Ranking nanobody variants against a YdhG-like protein

The target is a YdhG-like domain-containing protein, and the sequence used here may represent just one domain of it. The binding site spans helices, strands and loops, with a mixture of aromatic, polar and charged side chains.

Target sequence: MQSKATTPDQYINELPEERKEAVSKIRETILNNIPTGFTETMSYGMLGYVVPHTLYADGYHCDPKLPLPFMNVASQKNFIALYHSGIYADPDLLNWFTTEYPKHCKRKLDMGKSCIRFKKLDDIPYELIGELATKMTVQQWIDLYEKNTKK

Starting nanobody: EVQLLESGGGEVQPGGSLRLSCAASGFTVEENDMSWYRQAPGKQREWVSTILDDGMTFYAESVKGRFTISRDNAKNTLYLQMSSLRAEDTAVYYCARSNGGFEFVRDARAVDVWGQGTLVTVKP

A model of the two together, with the target as the first chain:
Amino acid sequence: MQSKATTPDQYINELPEERKEAVSKIRETILNNIPTGFTETMSYGMLGYVVPHTLYADGYHCDPKLPLPFMNVASQKNFIALYHSGIYADPDLLNWFTTEYPKHCKRKLDMGKSCIRFKKLDDIPYELIGELATKMTVQQWIDLYEKNTKK
Amino acid sequence: EVQLLESGGGEVQPGGSLRLSCAASGFTVEENDMSWYRQAPGKQREWVSTILDDGMTFYAESVKGRFTISRDNAKNTLYLQMSSLRAEDTAVYYCARSNGGFEFVRDARAVDVWGQGTLVTVKP
């Protein structure tokens, strides 16, 4: 669900009470682990982690006024969604994540075309999310992004 | 064979409503990122709306609040409910399946299946 919140704190404060703790912990995990240069903001009505225009002036190719997206977190009706653009663009990163996931969770990985879904609040792999957040620097993401968009 | 077949277009007065349908075959709508695009005469095809496989929806600013994308997984069908229609909404509307991840769902280059289109005409 897209939110009208204008800040990450507002986004969390407006969540259903049962979702606040899990989303806050995912947020803190990402902030503690994401490489230097990514910026937290509201993006697409979700928590967003972007490459600011100061580091990538071209921005998002479909709307250059928006910064280049990298990660998003959203509370959906039936699950929490984690978006990571690099995992969908890098087969080695995808293979690493899918191999590690069952070591951290009781339930099978629920991964769609665009996001990872966490349906049970007591089965969220915070440590693995933190490791995932470390896996791609700003420059690595820019390079991969341009390789896919400038073909 | 993978196919998309749009229907529900027609003529409507300003302020009116239409519901477009897109029947999918050869794949499951629920498991894919699905979009609507439109192309007005003499114009480039433009993105209208997307529903991701997780149910997240996005809308072009020009249609936000007036159009609703949805799907019926039992019928394997994508919908676009259009209300408060205006003359500038006159276009051929295309159903599309995207294959490029989150950052490409608004990018027509990531579309791997197009429908043939259905015409919507909003009378002046």
């Amino acid at each position: 669900m897209q939110s009208k919140a204008t800040t990450p704190d507002q986004y969390i404060n407006e969540l259903p009470e049962e979702r606040k703790e899990a989303v806050s912990k995912i947020r803190e995990t990402i902030l503690n682990n994401i490489p230097t240069g990514f910026t937290e903001t509201m993006s697409y009505g979700m928590l967003g982690y972007v490459v600011p225009h100061t580091l990538y002036a071209d921005g998002y190719h479909c709307d250059p006024k928006l910064p280049l997206p990298f990660m998003n977190v959203a509370s959906q009706k039936n699950f929490i969604a984690l978006y990571h653009s690099g995992i969908y663009a890098d087969p080695d990163l995808l293979n690493w994540f899918t191999t590690e996931y069952p070591k951290h969770c009781k339930r099978k990985l629920d991964m769609g075309k665009s996001c990872i879904r966490f349906k049970k609040l007591d089965d969220i792999p915070y440590e693995l999310i933190g490791e995932l957040a470390t896996k791609m620097t700003v420059q690595q993401w820019i390079d991969l992004y341009e390789k896919n968009t400038k073909k | 064979e993978v196919q998309l077949l749009e229907s529900g277009g027609g003529e409507v007065q300003p302020g009116g409503s239409l519901r477009l349908s897109c029947a999918a075959s050869g794949f499951t709508v629920e498991e894919n990122d699905m979009s609507w695009y439109r192309q007005a005469p003499g114009k480039q095809r433009e993105w209208v709306s997307t529903i991701l496989d997780d149910g997240m929806t996005f809308y072009a600013e020009s249609v936000k609040g007036r159009f609703t994308i949805s799907r019926d997984n039992a019928k394997n069908t994508l919908y676009l409910q259009m209300s408060s229609l205006r003359a500038e909404d006159t276009a051929v509307y295309y159903c599309a399946r995207s294959n490029g991840g989150f950052e490409f769902v608004r990018d027509a280059r990531a579309v791997d299946v197009w429908g043939q289109g259905t015409l919507v005409t909003v009378k002046p």

All structures and binding effects described here are computed rather than measured. Each candidate is compared with the baseline, the best design up to that point. Residues are numbered sequentially along each chain, not by an antibody scheme, and every substitution is in the nanobody, whose binding loops are called CDR1, CDR2 and CDR3.

Problem: Does Phe102 to Thr, in CDR3, favour or disfavour binding to the target?

Solution: It strongly disfavours predicted binding. Phe102 rests against the target's Tyr44, Met46 and Tyr83, whereas the threonine candidate cannot be placed reliably on the target. A small, polar side chain probably covers too little of this hydrophobic patch.

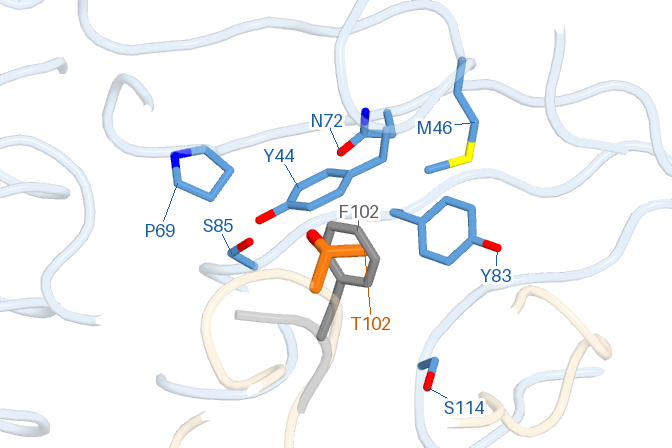
Phe102 to Thr near target Tyr44, Met46 and Tyr83, with the old side chain in gray, the new one in orange and target residues in blue. Only one of the repeated predictions is pictured each time, with dashes for its possible hydrogen bonds; the text follows the consensus of the predictions, so the two can differ.

Problem: Gain, loss or no change from Glu103 to Phe, in CDR3?

Solution: Essentially no predicted change, so the baseline stays. Glu103 hydrogen-bonds to target Ser85 and lies against Trp141. Phenylalanine keeps the backbone hydrogen bond to target Tyr60 and settles against Pro69, Phe70 and Ser85. Other contacts come and go across the interface, and the exchanges seem to cancel.

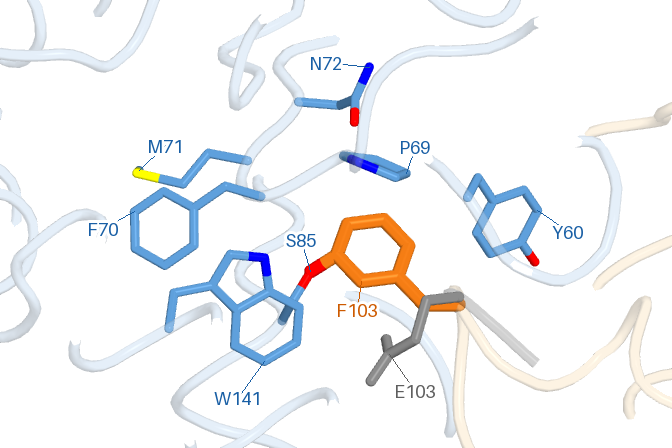
Glu103 to Phe with target Tyr60, Pro69, Phe70, Ser85 and Trp141.

Problem: Would swapping the baseline for the Phe58 to Ser candidate improve our hit?

Solution: No, it is a large predicted setback. Phe58, in CDR2, leans on the target's Gln2 and Tyr44. With serine there is no dependable model of the complex, plausibly because so short a side chain cannot replace the ring's packing surface.

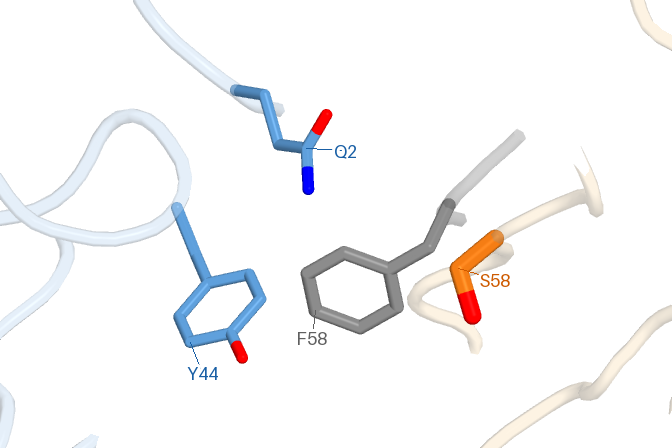
Phe58 to Ser beside target Gln2 and Tyr44.

Problem: Is binding favoured or disfavoured by Asp107 to Pro, in CDR3?

Solution: It is heavily disfavoured in the prediction. Asp107 hydrogen-bonds to target His61 and touches Cys62. Proline lacks the carboxylate and restricts the backbone. Either could matter, but the candidate's placement is too uncertain to tell.

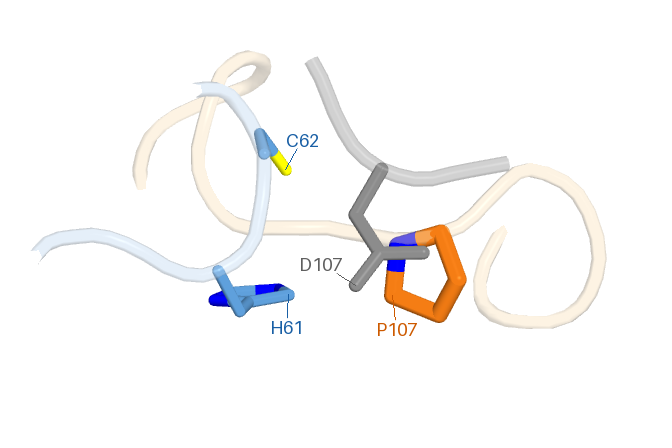
Asp107 to Pro, overlaid on the baseline's pose, with target His61 and Cys62.

Problem: Gain, loss or no change from Asp33 to Arg in CDR1 together with Arg109 to Ile in CDR3?

Solution: A predicted loss. Asp33 hydrogen-bonds to target Ser114, and Arg109 to the backbone of target Thr149. Both bonds disappear: Arg33 only grazes target Lys113 and Ser114, and Ile109 hardly reaches target Asn148. The binder's Phe104 and Asp107 also lose their hold on target His61. A positive charge near Lys113 may be unwelcome, but neither substitution can be blamed separately.

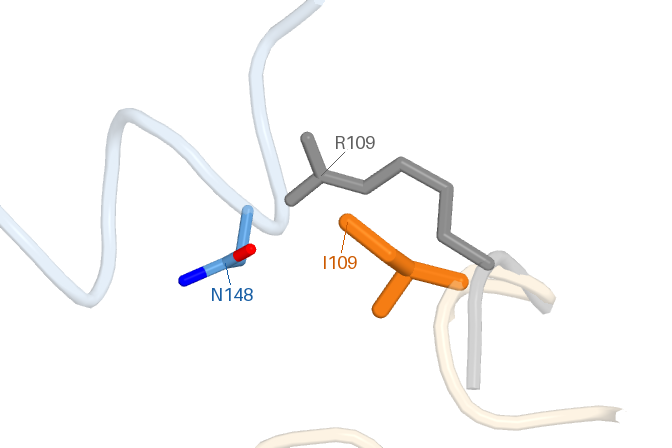
Arg109 to Ile near target Asn148, with the old binder overlaid on the new pose.

Problem: Would the Phe102 to His candidate improve on the baseline?

Solution: No, the computed setback is large, and no convincing bound arrangement emerges. Histidine keeps a ring but is much more polar than phenylalanine, which suggests that aromatic character alone does not satisfy the target's Tyr44, Met46 and Tyr83.

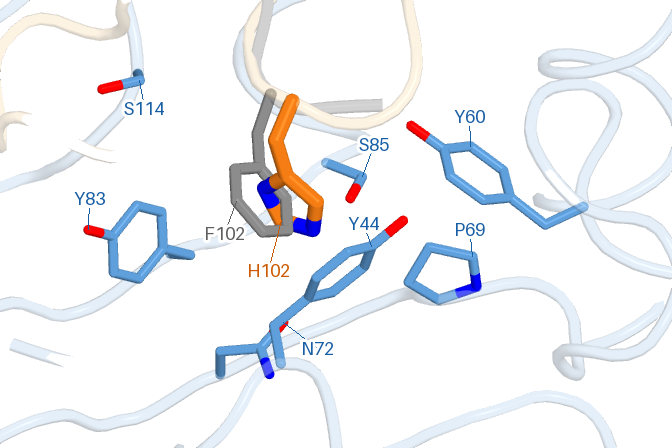
Phe102 to His among target Tyr44, Asn72, Tyr83 and Ser114.

Problem: Does Leu52 to Asp, in CDR2, favour or disfavour binding?

Solution: It sharply disfavours modelled binding. Leu52 sits against the target's Tyr83 and Ser114, while the aspartate candidate has no trustworthy position on the target. The likely cost is putting a charge, which prefers water, where a nonpolar side chain had been packed.

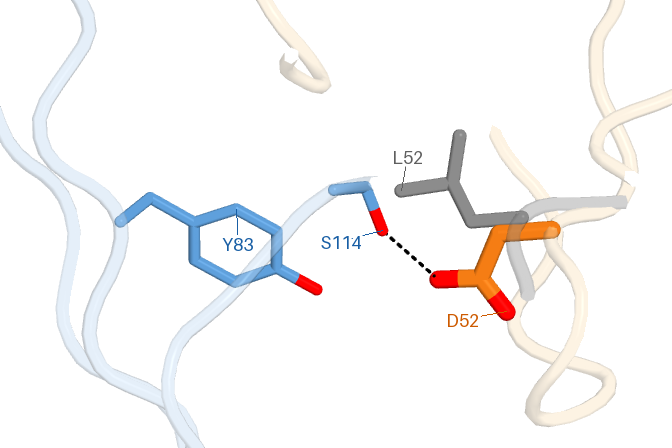
Leu52 to Asp beside target Tyr83 and Ser114.

Problem: Gain, loss or no change from Val105 to Met, in CDR3?

Solution: A predicted gain, and Met105 joins the baseline. Valine only brushes target Ser114, but the longer, flexible methionine packs against target Tyr44, which probably explains the benefit. Elsewhere, the binder's Asp54, Met56 and Arg106 pick up contacts with target Arg117, Gln76 and Tyr44 respectively, while Leu52 loses touch with target Tyr83.

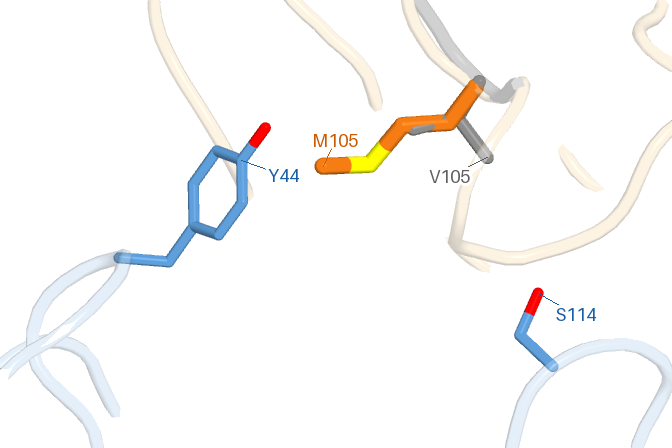
Val105 to Met with target Tyr44 and Ser114.

Problem: Would adopting Asp107 to Asn improve our hit against the target?

Solution: No, a large setback is predicted, and the bound arrangement becomes uncertain. Asparagine has nearly the shape of aspartate and can still hydrogen-bond, but it is neutral. Taken with the proline result, this suggests that the carboxylate itself matters beside target His61.

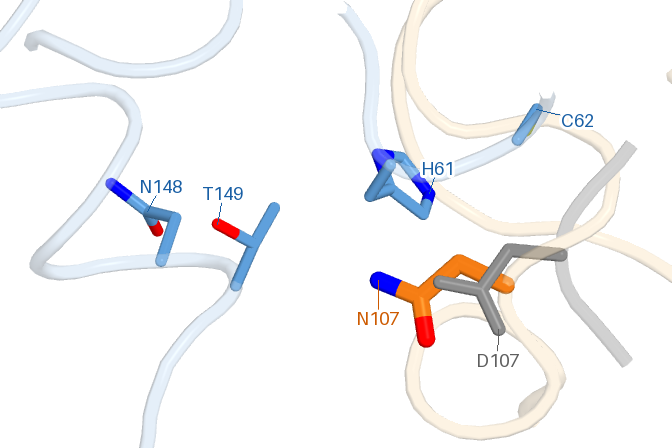
Asp107 to Asn near target His61, Cys62, Asn148 and Thr149.

Problem: Do Phe102 to Tyr and Arg109 to Ser together favour or disfavour binding?

Solution: They disfavour predicted binding. Tyr102 retains the baseline's packing against target Tyr44, Asn72 and Tyr83 and adds a hydrogen bond to Asn72, but loses Met46. Ser109 gives up the bond to target Thr149 and finds no lasting partner, and the binder's Phe104 parts from target Asn148. Either substitution could be responsible.

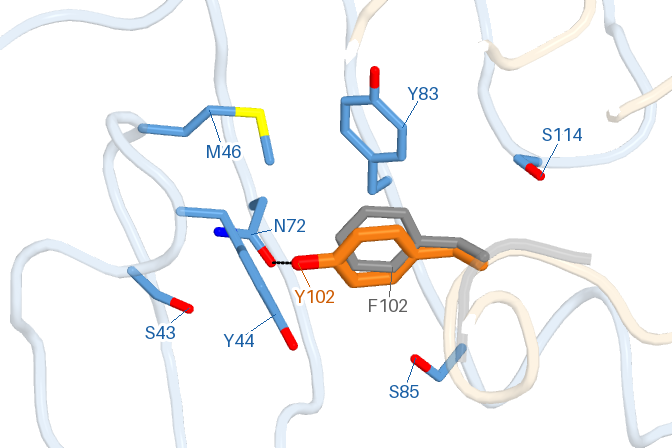
Phe102 to Tyr among target Tyr44, Met46, Asn72 and Tyr83.

Problem: Gain, loss or no change from Phe102 to Leu?

Solution: No real change is predicted, and Phe102 stays. Leucine still meets target Tyr44 and Tyr83, although contacts with Met46 and Asn72 and a backbone hydrogen bond to Ser114 are gone. Set beside threonine and histidine, it suggests that nonpolar bulk against the tyrosines matters more than a ring.

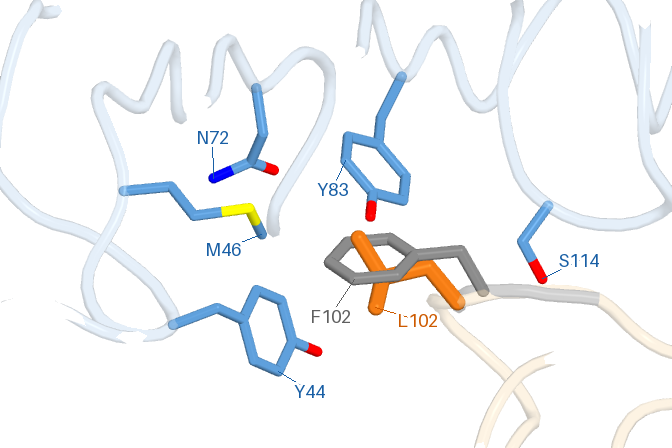
Phe102 to Leu with target Tyr44, Met46, Asn72, Tyr83 and Ser114.

Problem: Would swapping the baseline for the Asp33 to Ile candidate improve our hit?

Solution: Yes, it is a predicted improvement, and Ile33 is carried forward. Aspartate's hydrogen bond to target Ser114 gives way to packing against Lys113, whose long hydrocarbon stem can suit a nonpolar neighbour. The binder's Asp53 now bonds to Ser114, perhaps making up for the lost bond. Leu52 regains target Tyr83, though other CDR2 contacts lapse.

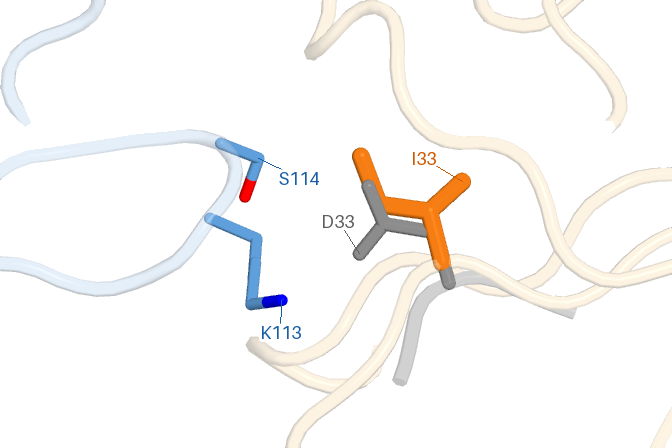
Asp33 to Ile beside target Lys113 and Ser114.

Problem: Does Asp53 to Gly, in CDR2, favour or disfavour binding?

Solution: It greatly disfavours computed binding. Asp53 nestles against the target loop from Gly112 to Ser114, hydrogen-bonding to Lys113 and Ser114, and forms a salt bridge with Arg117. Glycine manages only a backbone hydrogen bond to Ser114, and the binder's Ile33, Leu52 and Phe58 lose packing too. New contacts from its Glu31 and Asp54 apparently cannot replace that network.

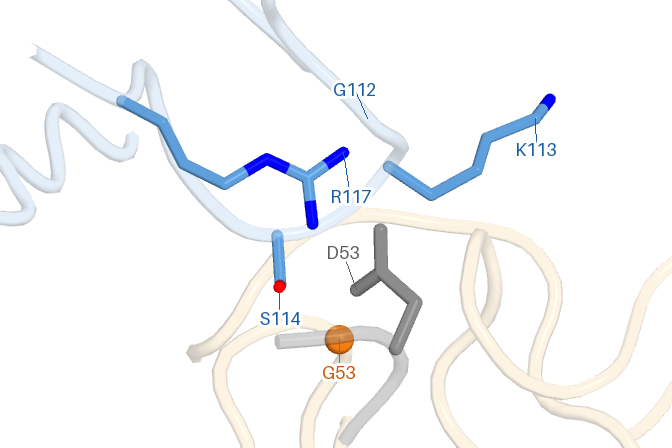
Asp53 to Gly with target Gly112, Lys113, Ser114 and Arg117.

Problem: Gain, loss or no change from Glu103 to Phe combined with Phe104 to Leu, both in CDR3?

Solution: A modelled gain, and both enter the baseline. Phe103 gives up glutamate's hydrogen bond to target Ser85 and its contact with Pro69, and lies against the helical residues Ser85, Ala89, Trp141, Tyr145 and Asn148. Leu104 only skims target Tyr60, His61 and Thr149, whereas Phe104 packed against the latter two. Glu103 to Phe alone made little difference on an earlier baseline, so the smaller neighbour may help the ring settle, but the credit belongs to the pair.

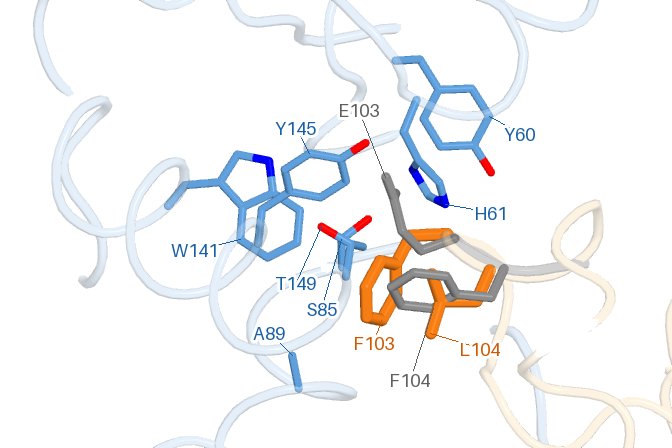
Glu103 to Phe and Phe104 to Leu with target His61, Ser85, Ala89, Trp141, Tyr145 and Thr149.

Problem: Would the Arg106 to Gln candidate improve on the baseline?

Solution: No, it is predicted to be a lateral change, so Arg106 remains. This CDR3 arginine touches target Cys62 and forms a salt bridge with Asp63, while glutamine keeps only the Cys62 contact. The bridge seems to add little, as often happens when water competes for the charges.

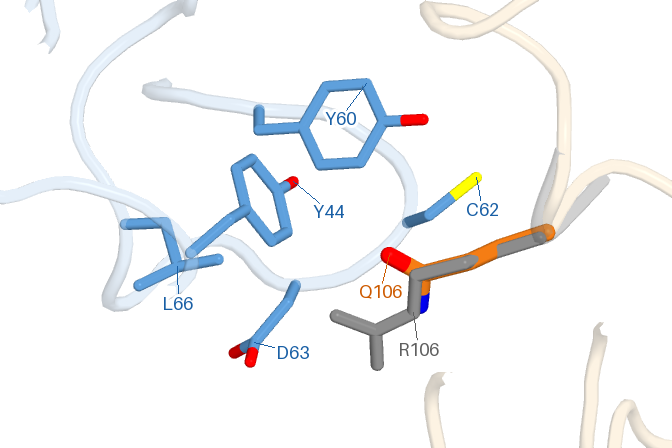
Arg106 to Gln near target Tyr60, Cys62 and Asp63.

Problem: Is binding favoured or disfavoured by Asp54 to Asn, in CDR2?

Solution: Neither, by the prediction, and Asp54 is kept. Both side chains hydrogen-bond to target Gln76 and Tyr83 and rest against Phe79 and Cys115. Unlike position 107, this position appears not to need a charge.

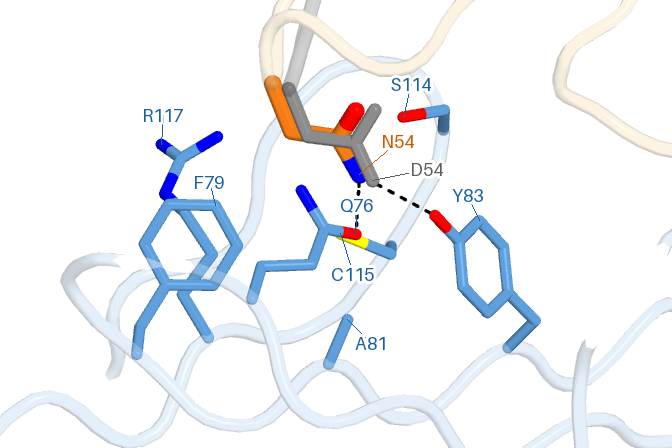
Asp54 to Asn among target Gln76, Phe79, Tyr83 and Cys115.

Problem: Gain, loss or no change from Arg106 to Val together with Arg109 to Gln?

Solution: A large predicted loss. Val106 contacts target Tyr60 and Cys62 but cannot bridge to Asp63. Gln109 loses the bond to the target's Thr149 backbone and scarcely reaches Lys151, while the binder's Asp107 slips off target Cys62. Since position 106 tolerates glutamine, suspicion falls on losing Arg109, although a branched valine could also disturb the loop.

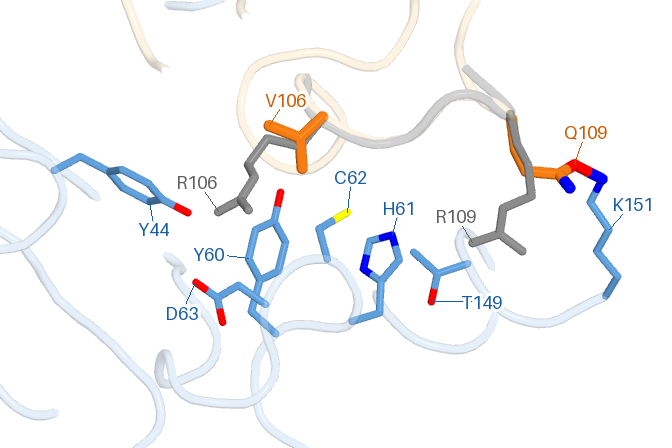
Arg106 to Val and Arg109 to Gln with target Tyr60, Cys62, Asp63, Thr149 and Lys151.

Problem: Would a candidate with Phe103 to Glu and Leu104 to Tyr improve our hit?

Solution: No, it is a predicted setback. Glu103 recovers its hydrogen bond to target Ser85 but lacks phenylalanine's contacts with Ala89 and Asn148. Tyr104 engages target His61 and Thr149 more fully than leucine does, including a hydrogen bond to Thr149. The added polar bonds may not repay the lost packing, though the two substitutions cannot be judged apart.

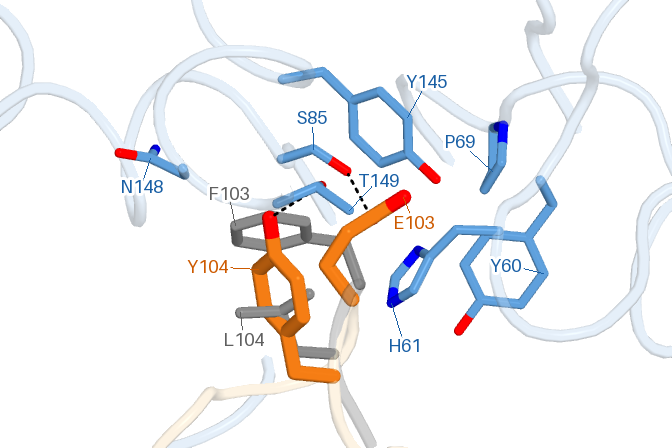
Phe103 to Glu and Leu104 to Tyr with target His61, Ser85, Tyr145, Asn148 and Thr149.

The best design of the series carries Asp33 to Ile, Glu103 to Phe, Phe104 to Leu and Val105 to Met. It ranks far above the starting nanobody in predicted binding, and its interface is modelled with confidence.

Final nanobody: EVQLLESGGGEVQPGGSLRLSCAASGFTVEENIMSWYRQAPGKQREWVSTILDDGMTFYAESVKGRFTISRDNAKNTLYLQMSSLRAEDTAVYYCARSNGGFFLMRDARAVDVWGQGTLVTVKP

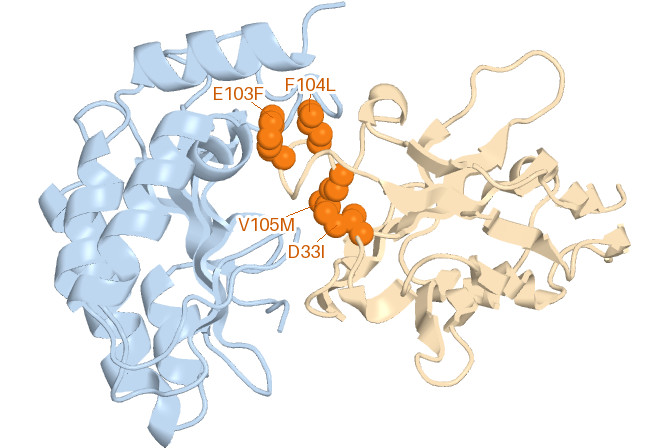
The whole final complex, with the target in pale blue, the binder in pale orange and side chains that differ from the start as orange spheres.

So what does this target want from a binder? The predictions favour substantial nonpolar side chains around its Tyr44, Met46 and Tyr83, supplied by the binder's Leu52, Phe58, Met105 and either Phe or Leu at 102. They also favour Ile33 against target Lys113, and Phe103, paired with Leu104, against the helical surface around target Trp141 and Tyr145.

Among the binder's polar residues, the predictions favour Asp53 facing target Lys113, Ser114 and Arg117, and Asp107 facing target His61. Arg109 looks worth keeping for its bond to the target's Thr149 backbone, although it is only ever replaced alongside another residue. There is more freedom at binder positions 54 and 106, which accept Asn and Gln respectively. The changes to avoid, on these predictions, are small or polar replacements such as Ser58, Thr102 and His102, a negative charge at 52, and removal of the carboxylate at 53 or 107.